Nanobody variants against a bacterial pleckstrin homology domain-containing protein

An aspartate, set in the middle of a row of acidic helical residues, marked the site on this bacterial pleckstrin homology domain-containing protein. The site also took in a helix near the N-terminus and a strand, loop and helix near the C-terminus. All structures and statements about binding here came from computation, and none from experiment.

Target sequence: MDKLGWIKDLVLSEQKMEESGMIDMNRGFDAKKILQEETIDYLQDLKSGFMEVTSAFNEMKGSTLGQIKIYGISNTIADFMLFRNGLKLIFSAKRAGEVIIRFTTVADSYIPSTQQNSQGETVGEDVLNASWGAYGQLVWKYKGHAVNLDYLVRYYMTRFIQESAR

Starting nanobody: QVQLVESGGGLVQPGGSLRLSCAASGFIFSASHMNWVRQPPGKGLEWVSGIRANGNKTTYADSVEGRFTIIRDNDKKMVYLQMTSLKTEDTAVYYCARYQRGSENPTFEHEGQGTQVTVSS

Modelled complex:
């Protein structure tokens, strides 16, 4: 990388943010509307990632017993769940900039937990929150730490497979 | 390990067409925004086109709008750039690049050698 490589990276980074649709500078900055649209798109990206990994798991398993199935659910057009052996893993947009992740059984699939731990967190739910980064991009965080989408898919797929084997 | 392998470049006359291909591995392709960038001779990187992970939105640099089409195939983990009406200023090494949404570091990852496109009469 030459001495000006970091400047080239900044220019390219700005262009990809505008062109990928993360930031709509020409429409004006409507943070609430953009956040809503980006939350839906983030869930769609998550669903696509889980679909890819689920396909690999199901192919490697080679049996129709204990396969993972993915369904859309009706809260938003992007909400979805994984299902295996009576266990559900639900991803849902609670509001713009907030995605909840919850494990539940078939009997409890529509009744969210409201219990809280000693830190005020809802028990049985993980929450992803969006914030605006230094370049106007949207950053998704778990308990204040930015999360990589590949890692997120791997983490929850691992937990789901292990817990649904019962 | 992210791997991106570009192909399909070549020598073509102005007004001609080419289709570039990019084979991806080592990451969750269907959850990644993908892009084409190019480096003209003696110049820096220039963004060309992008496509969202689910394919629902495509974007183009003004200089290629209407002439280039970005396409993805998530089953095959492939990205394509269909180029038509090529001009001499399209001469460059073309790279595909990953952009992972939601990341703290919104930089392009381009790990391939690229594919040379040369447009000359």
């Amino acid at each position: 990388m030459d001495k000006l490589g970091w400047i080239k990276d900044l220019v390219l980074s700005e262009q990809k943010m505008e062109e990928s649709g993360m930031i709509d500078m020409n429409r004006g900055f409507d943070a609430k509307k953009i956040l809503q649209e980006e939350t839906i798109d983030y869930l769609q990206d998550l669903k696509s990632g889980f679909m890819e990994v689920t396909s690999a798991f199901n192919e490697m398993k080679g049996s129709t017993l204990g396969q993972i199935k993915i369904y859309g659910i009706s809260n938003t057009i992007a909400d979805f769940m994984l299902f295996r052996n009576g266990l559900k893993l639900i991803f849902s947009a609670k509001r713009a900039g907030e995605v909840i992740i919850r494990f539940t059984t078939v009997a409890d699939s529509y009744i969210p937990s409201t219990q809280q731990n000693s830190q005020g967190e809802t028990v049985g739910e993980d929450v992803l929150n969006a914030s605006w980064g230094a370049y106007g991009q949207l950053v998704w965080k778990y308990k204040g730490h930015a999360v990589n989408l590949d890692y997120l898919v791997r983490y929850y797929m691992t937990r789901f497979i292990q817990e649904s084997a019962r | 390990q992210v791997q991106l392998v570009e192909s399909g470049g070549g020598l073509v006359q102005p007004g001609g067409s080419l289709r570039l291909s990019c084979a991806a591995s080592g990451f969750i392709f269907s959850a990644s925004h993908m892009n084409w960038v190019r480096q003209p001779p003696g110049k820096g990187l220039e963004w060309v086109s992008g496509i969202r992970a689910n394919g629902n939105k495509t974007t183009y640099a003004d200089s290629v709008e209407g002439r280039f089409t970005i396409i993805r195939d998530n089953d095959k983990k492939m990205v394509y750039l269909q180029m038509t009406s090529l001009k001499t200023e399209d001469t460059a090494v073309y790279y595909c690049a990953r952009y992972q949404r939601g990341s703290e570091n919104p930089t392009f990852e381009h790990e391939g050698q690229g594919t040379q496109v040369t447009v000359s009469s």

Residues are numbered sequentially along each chain, without an antibody numbering scheme. The aspartate was the target's D45, flanked by E38, D41 and E52. In the starting model, the nanobody's H33 hydrogen-bonded to it, R52 and R101 formed salt bridges with target E38 and D41, and I28 and F108 rested on the helices at either end of the target chain. A script chose the mutations. Each mutant was built on and compared with the best design so far, called the parent.

A31K put a lysine in place of a nanobody alanine that lay against the target's L149. The mutant ranked far lower, and it could not be placed on the target with confidence. A long, charged side chain was probably hard to fit where a methyl group had met a leucine.

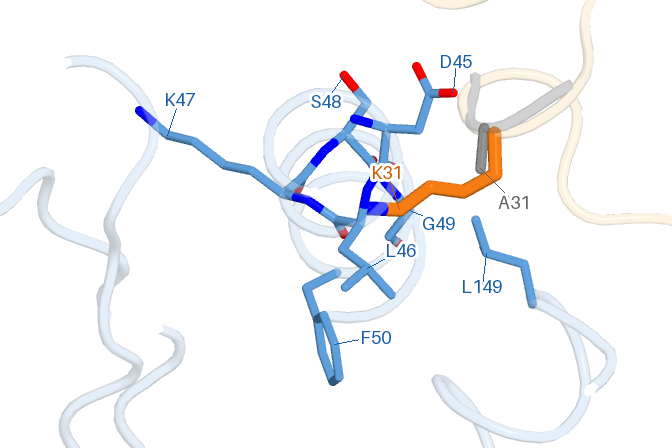
A31K laid onto the parent's pose near target D45, G49 and L149, with the old side chain gray, the new one orange and target residues blue. Dashes in these pictures mark polar contacts in a single prediction; the text follows the consensus of the predictions, so the two can differ.

A53W/N54R changed two neighbours: A53 had only grazed the target's D45, while N54 had hydrogen-bonded to its Q44. Computed binding went down sharply, and no reliable pose emerged. Two large side chains may have crowded the acidic helix, although their separate effects could not be told apart.

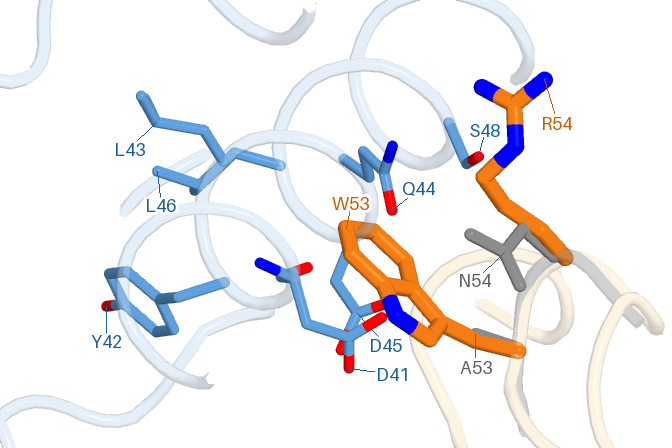
A53W/N54R laid onto the parent's pose beside target D41, Q44, D45 and S48.

F108M exchanged the aromatic ring resting on target L12 and K16 for a flexible methionine. Predicted binding was essentially unchanged, and the starting design remained the parent. M108 found no lasting contact and the pose shifted, with the nanobody's W47 and T59 leaving target E19 while its Q100 settled against target D150. The rearrangement may have offset the loss of the ring.

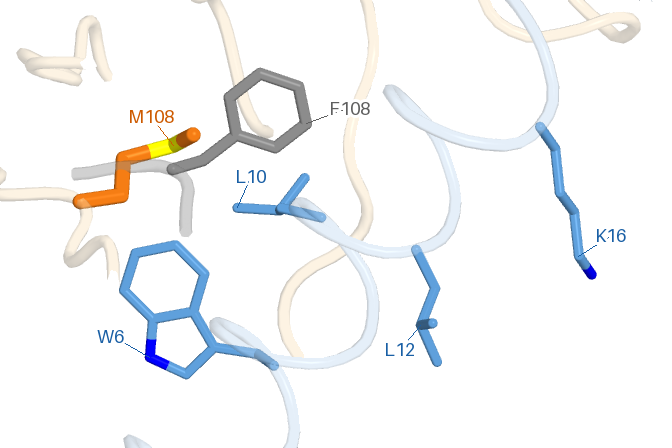
F108M with target W6, L10, L12 and K16.

R101K kept the positive charge of an arginine that had formed salt bridges with target E38 and D41 and a hydrogen bond to the E38 backbone. It ranked about level with the parent and was not kept. In a shifted pose, the lysine merely brushed target V147 and N148, while the nanobody's I28 gained contacts with target D150 and R154. The R101 salt bridges therefore seemed replaceable.

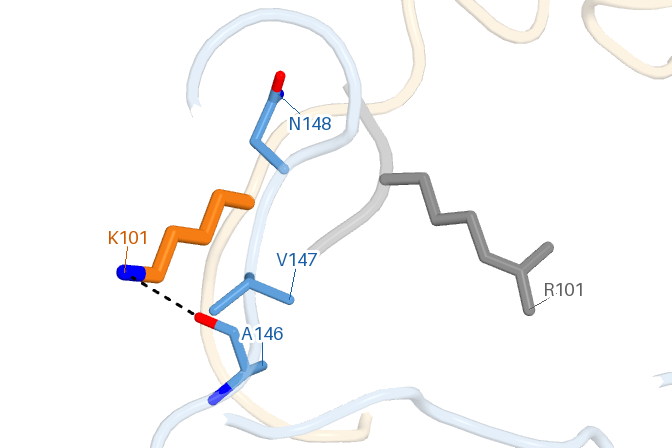
R101K near target A146, V147 and N148, with the parent laid onto the mutant's pose.

A31Y returned to the alanine beside target L149, this time with an aromatic ring. The mutation was predicted to weaken binding greatly and left the pose uncertain. Since lysine and tyrosine differ in chemistry but are both much larger than alanine, lack of room was the simplest explanation for the two results.

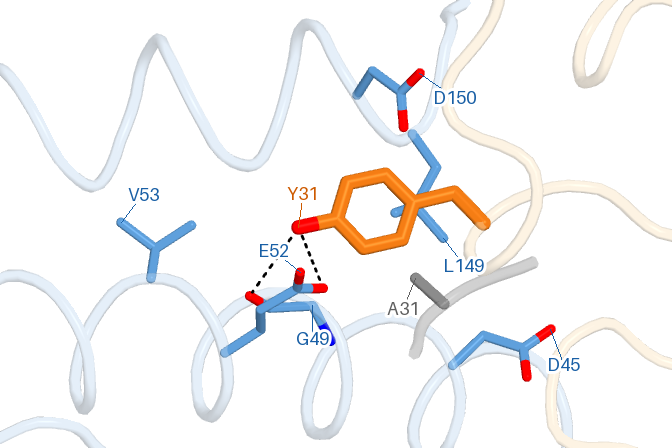
A31Y among target D45, G49, E52, V53, L149 and D150.

H33D replaced the histidine that hydrogen-bonded to target D45 with an aspartate. This mutant ranked higher and became the parent. The local contacts did not explain why, as D33 sat close to the like-charged D45. The benefit may have arisen elsewhere: the nanobody's N35 gained a hydrogen bond to target K16, and its W47 engaged target Q15 and K16, though some contacts with target E19, S48 and E52 were lost.

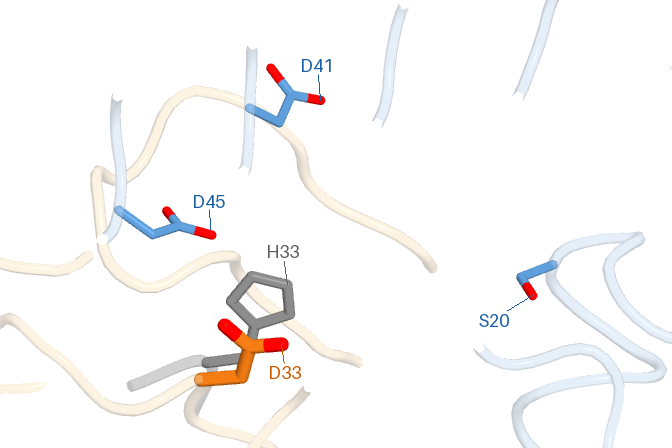
H33D with target S20, D41 and D45.

F29K/R98W, made on the H33D parent, altered a phenylalanine whose backbone hydrogen-bonded to target E52 and an arginine paired with target D150. The double mutant was predicted to bind far more weakly, with no trustworthy pose. Losing the salt bridge could have been responsible, as could losing a phenylalanine that often supports a nanobody's first binding loop. Neither mutation was tried alone.

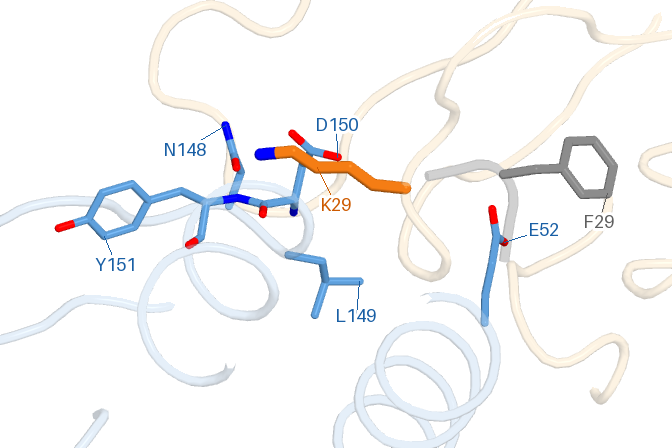
F29K laid onto the parent's pose, with target E52, L149 and D150.

S30G removed a serine side chain that touched target S48 and E52 and hydrogen-bonded to the latter. Computed binding went up, and the mutation was carried forward with H33D. Glycine kept the backbone hydrogen bonds to S48 and E52 and added one to the backbone of target G49. Without a side chain, the loop could probably lie closer to the helix, which seemed to be worth more than the hydroxyl's bond.

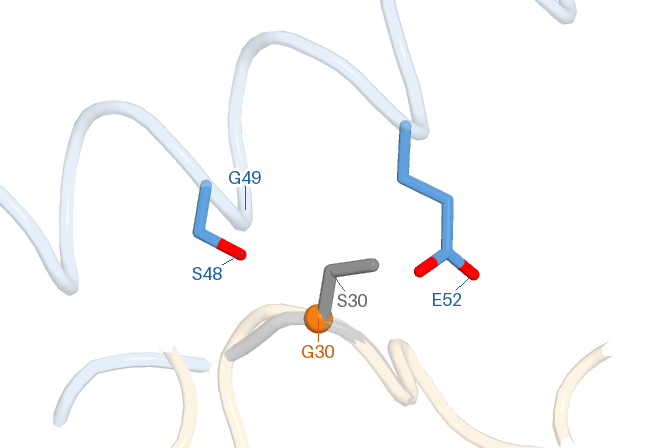
S30G against target S48, G49 and E52.

S32Y/D33E enlarged a serine that had no stable target contact and lengthened the aspartate near target D45. The pair was predicted to strengthen binding, and both mutations joined S30G in the parent. Y32 lay against target L149 and D150, hydrogen-bonding to the side chain and backbone of D150, while E33 formed a salt bridge with target K16. One position thus gained partners and the other traded repulsion for attraction. Either or both could have supplied the gain.

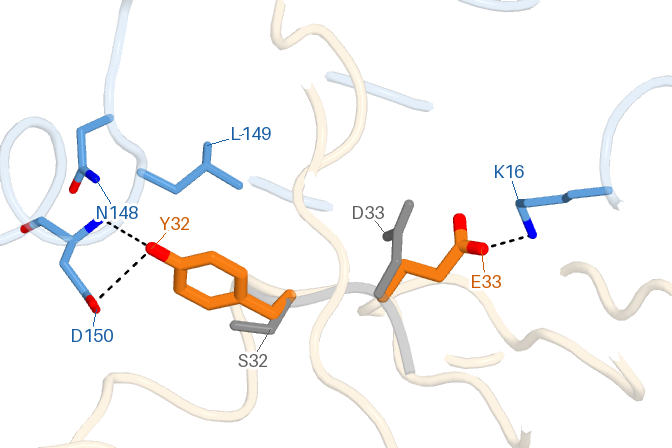
S32Y/D33E with target K16, N148, L149 and D150.

N54L/E104D changed an asparagine that touched target Q44 and bonded through its backbone to D45, along with a glutamate whose backbone bonded to target Q137. The mutant ranked far lower. In a shifted pose, L54 reached target I77 and A78, but D104 ended up near the like-charged target D150, and the nanobody's Y32 lost part of its hold there. Repulsion and displacement were plausible causes, though neither mutation could be singled out.

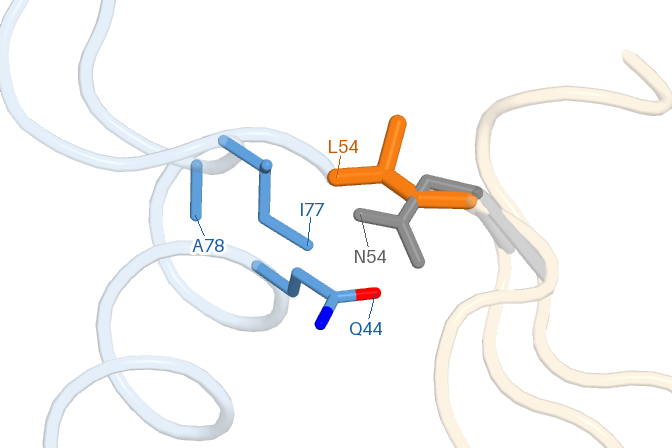
N54L near target Q44, I77 and A78, with the parent laid onto the mutant's pose.

R52M substituted a neutral side chain for the arginine that now formed salt bridges with target E38, D41 and D45. Computed binding went down steeply. Methionine made no persistent contact, the pose moved, and the nanobody's G30 and Y32 lost contacts too. This suggested that the charge at position 52 helped to position the whole nanobody.

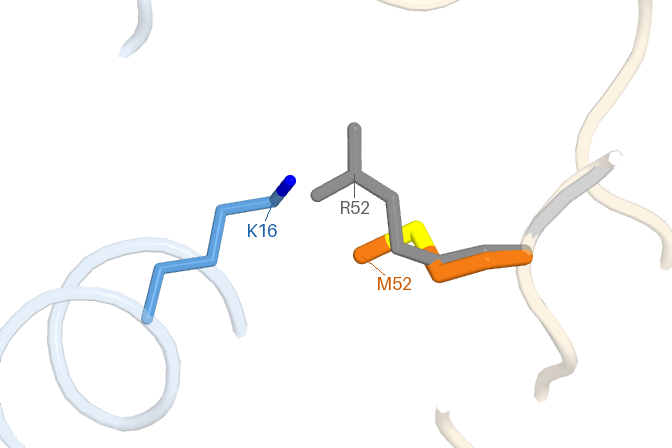
R52M and target K16, with the parent laid onto the mutant's pose.

R52K offered the same three target carboxylates a lysine instead. This mutant was predicted to bind more weakly than the parent, by a smaller margin than R52M. K52 paired only with target D41, and the nanobody's Q100 lost its contacts with target V147 and L149. Charge alone apparently did part of the job, while arginine's broad guanidinium group could span several acids at once.

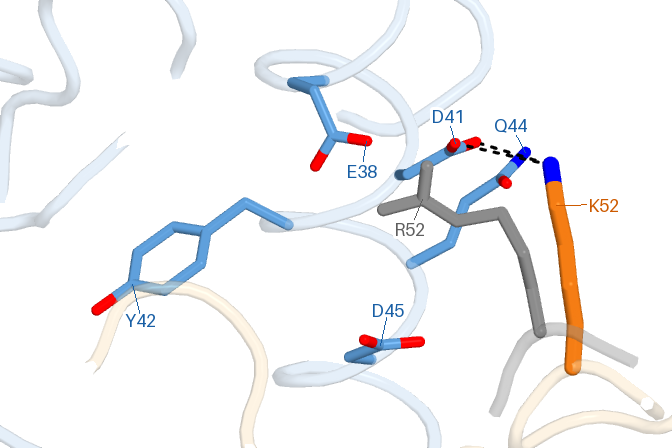
R52K facing target E38, D41 and D45.

I28H placed a histidine where isoleucine had nestled among target G49, V53, D150 and V153, with a backbone hydrogen bond to D150. It ranked lower. Histidine still touched V53, D150 and V153, but the G49 contact and the hydrogen bond were gone. A flat, polar ring probably suited the two valines less well than a branched aliphatic side chain.

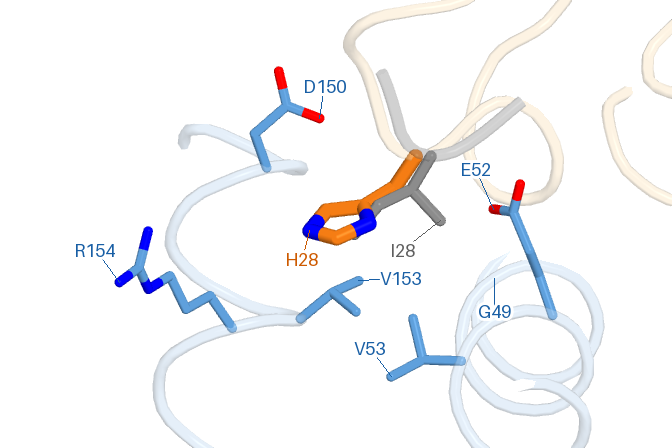
I28H among target G49, V53, D150 and V153.

N54Y/F108N replaced the asparagine beside target Q44 and D45, and the phenylalanine that covered target L12, S13 and K16 and bonded through its backbone to D9. Together they were predicted to weaken binding severely. Y54 kept only the Q44 contact, and N108 scarcely reached D9 and L12. Lost hydrophobic packing may have contributed, but F108M had been tolerated in an earlier parent, and every mutant that altered N54 had ranked far lower, so the cause remained unresolved.

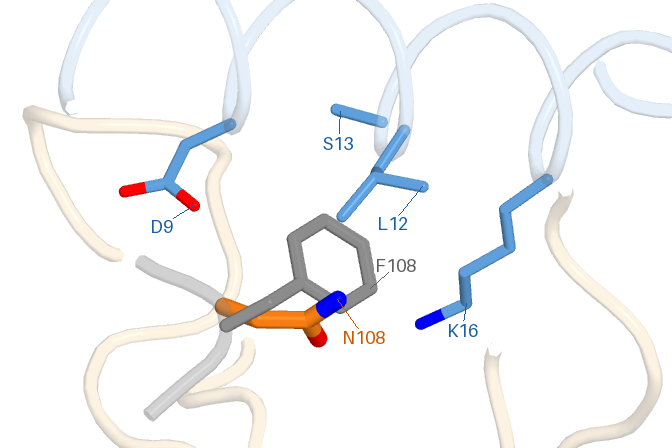
F108N with target D9, L12, S13 and K16.

N35E introduced a glutamate for the asparagine that hydrogen-bonded to target K16. A large drop in computed binding followed. E35 formed a salt bridge with target K8 instead, while the nanobody's L45 and W47 lost their packing with target L12 and Q15, respectively. The new ion pair apparently came at the expense of the fit along that helix.

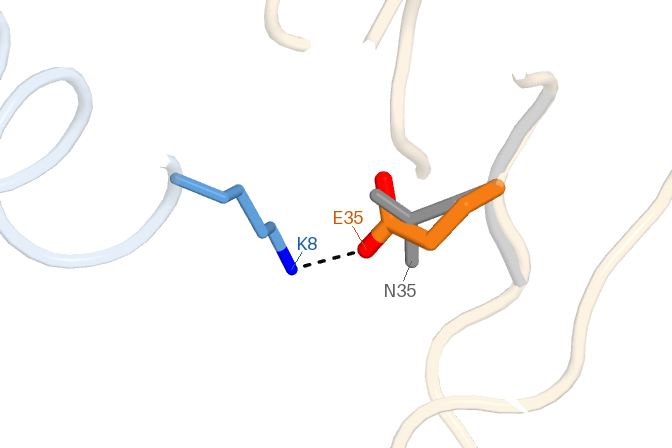
N35E and target K8, with the parent laid onto the mutant's pose.

Y32R swapped the tyrosine that touched target L149 and hydrogen-bonded to D150 for an arginine. The mutant was predicted to bind more tightly and became the parent. R32 lay against D150 and formed a salt bridge with it, and the nanobody's N54 gained a hydrogen bond to target D45, although its I28 lost touch with D150. A complementary charge probably served this aspartate better than tyrosine's neutral hydrogen bonds.

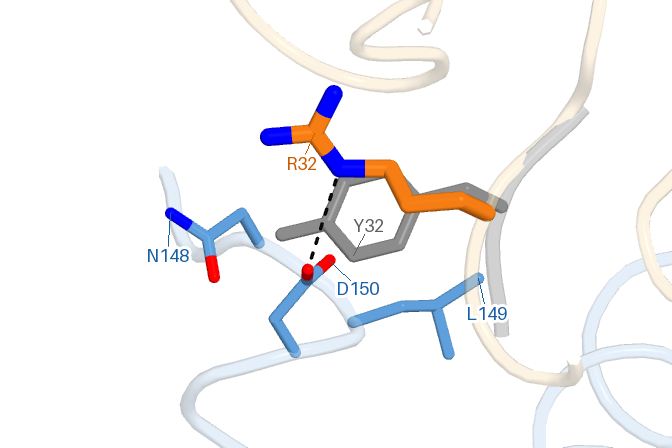
Y32R with target N148, L149 and D150.

A53K lengthened an alanine that now sat against target D45 and bonded through its backbone to S48. This mutant ranked far lower, and its placement on the target was unreliable. Despite the nearby acid, there was probably too little space for lysine, a reading also consistent with A53W/N54R.

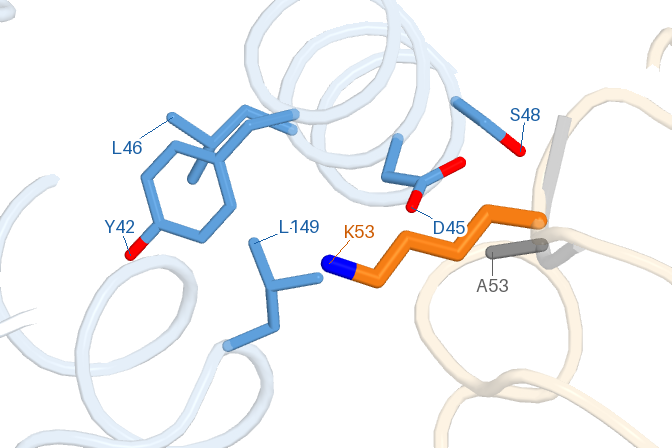
A53K laid onto the parent's pose near target Y42, D45, S48 and L149.

S103T added a methyl group to a serine whose backbone hydrogen-bonded to target Q137. Computed binding held about steady, and the parent was retained. Threonine made the same bond, while the neighbouring E104 lost its contact with target A146. A main-chain interaction was presumably indifferent to so modest a side-chain change.

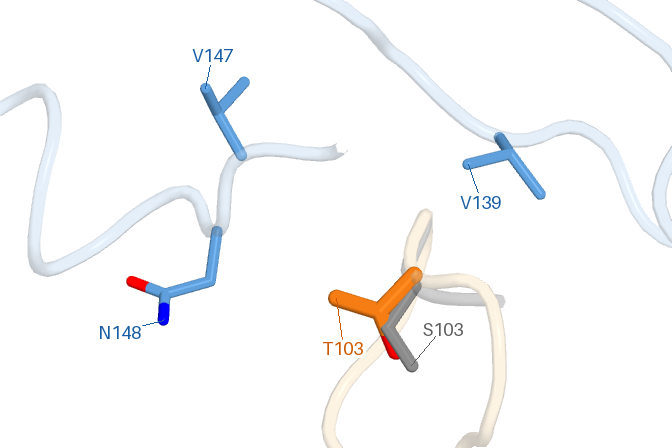
S103T with target V139, V147 and N148.

The best design overall was the one produced by Y32R. It differed from the starting nanobody by S30G/S32R/H33E, ranked far higher than it, and had a confidently predicted interface.

Final nanobody: QVQLVESGGGLVQPGGSLRLSCAASGFIFGAREMNWVRQPPGKGLEWVSGIRANGNKTTYADSVEGRFTIIRDNDKKMVYLQMTSLKTEDTAVYYCARYQRGSENPTFEHEGQGTQVTVSS

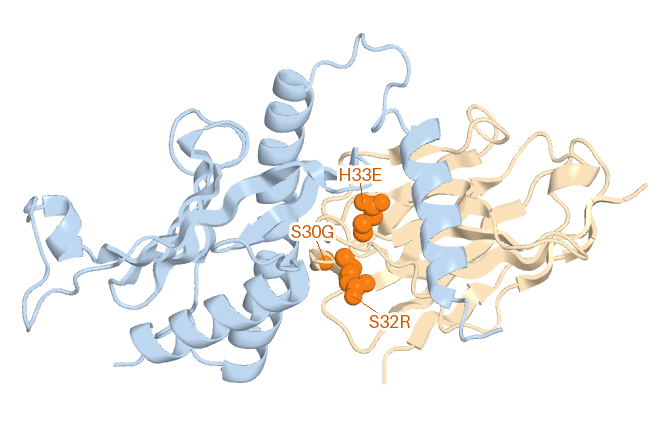
The whole final complex, with the target pale blue, the nanobody pale orange and the S30G/S32R/H33E positions as orange spheres.

Taken together, the predictions favored a binder with precisely placed charges. Position 52 did best with arginine, which spanned target E38, D41 and D45; lysine ranked lower and methionine far lower. Arginine was also preferred at 32, opposite target D150. Position 33 favored an acid, with glutamate reaching target K16, although its advantage over aspartate was never isolated. Close fit mattered as well: glycine at 30 against the helix at target G49, isoleucine at 28 on target V53 and V153, and asparagine at 35 beside target K16. The nanobody's V37, L45, W47 and F108 covered the target's N-terminal helix in the final model, but only F108 was varied, with inconclusive results.

The predictions tolerated conservative changes at nanobody positions 101 and 103, and gave reason for caution at F29, N54, R98 and E104, which were altered only in pairs that ranked far lower. They disfavored large side chains at 31 and 53, histidine at 28, glutamate at 35 and loss of the charge at 52. Even on this acidic surface, added positive charge was predicted to help only where it appeared to have both room and a carboxylate within reach.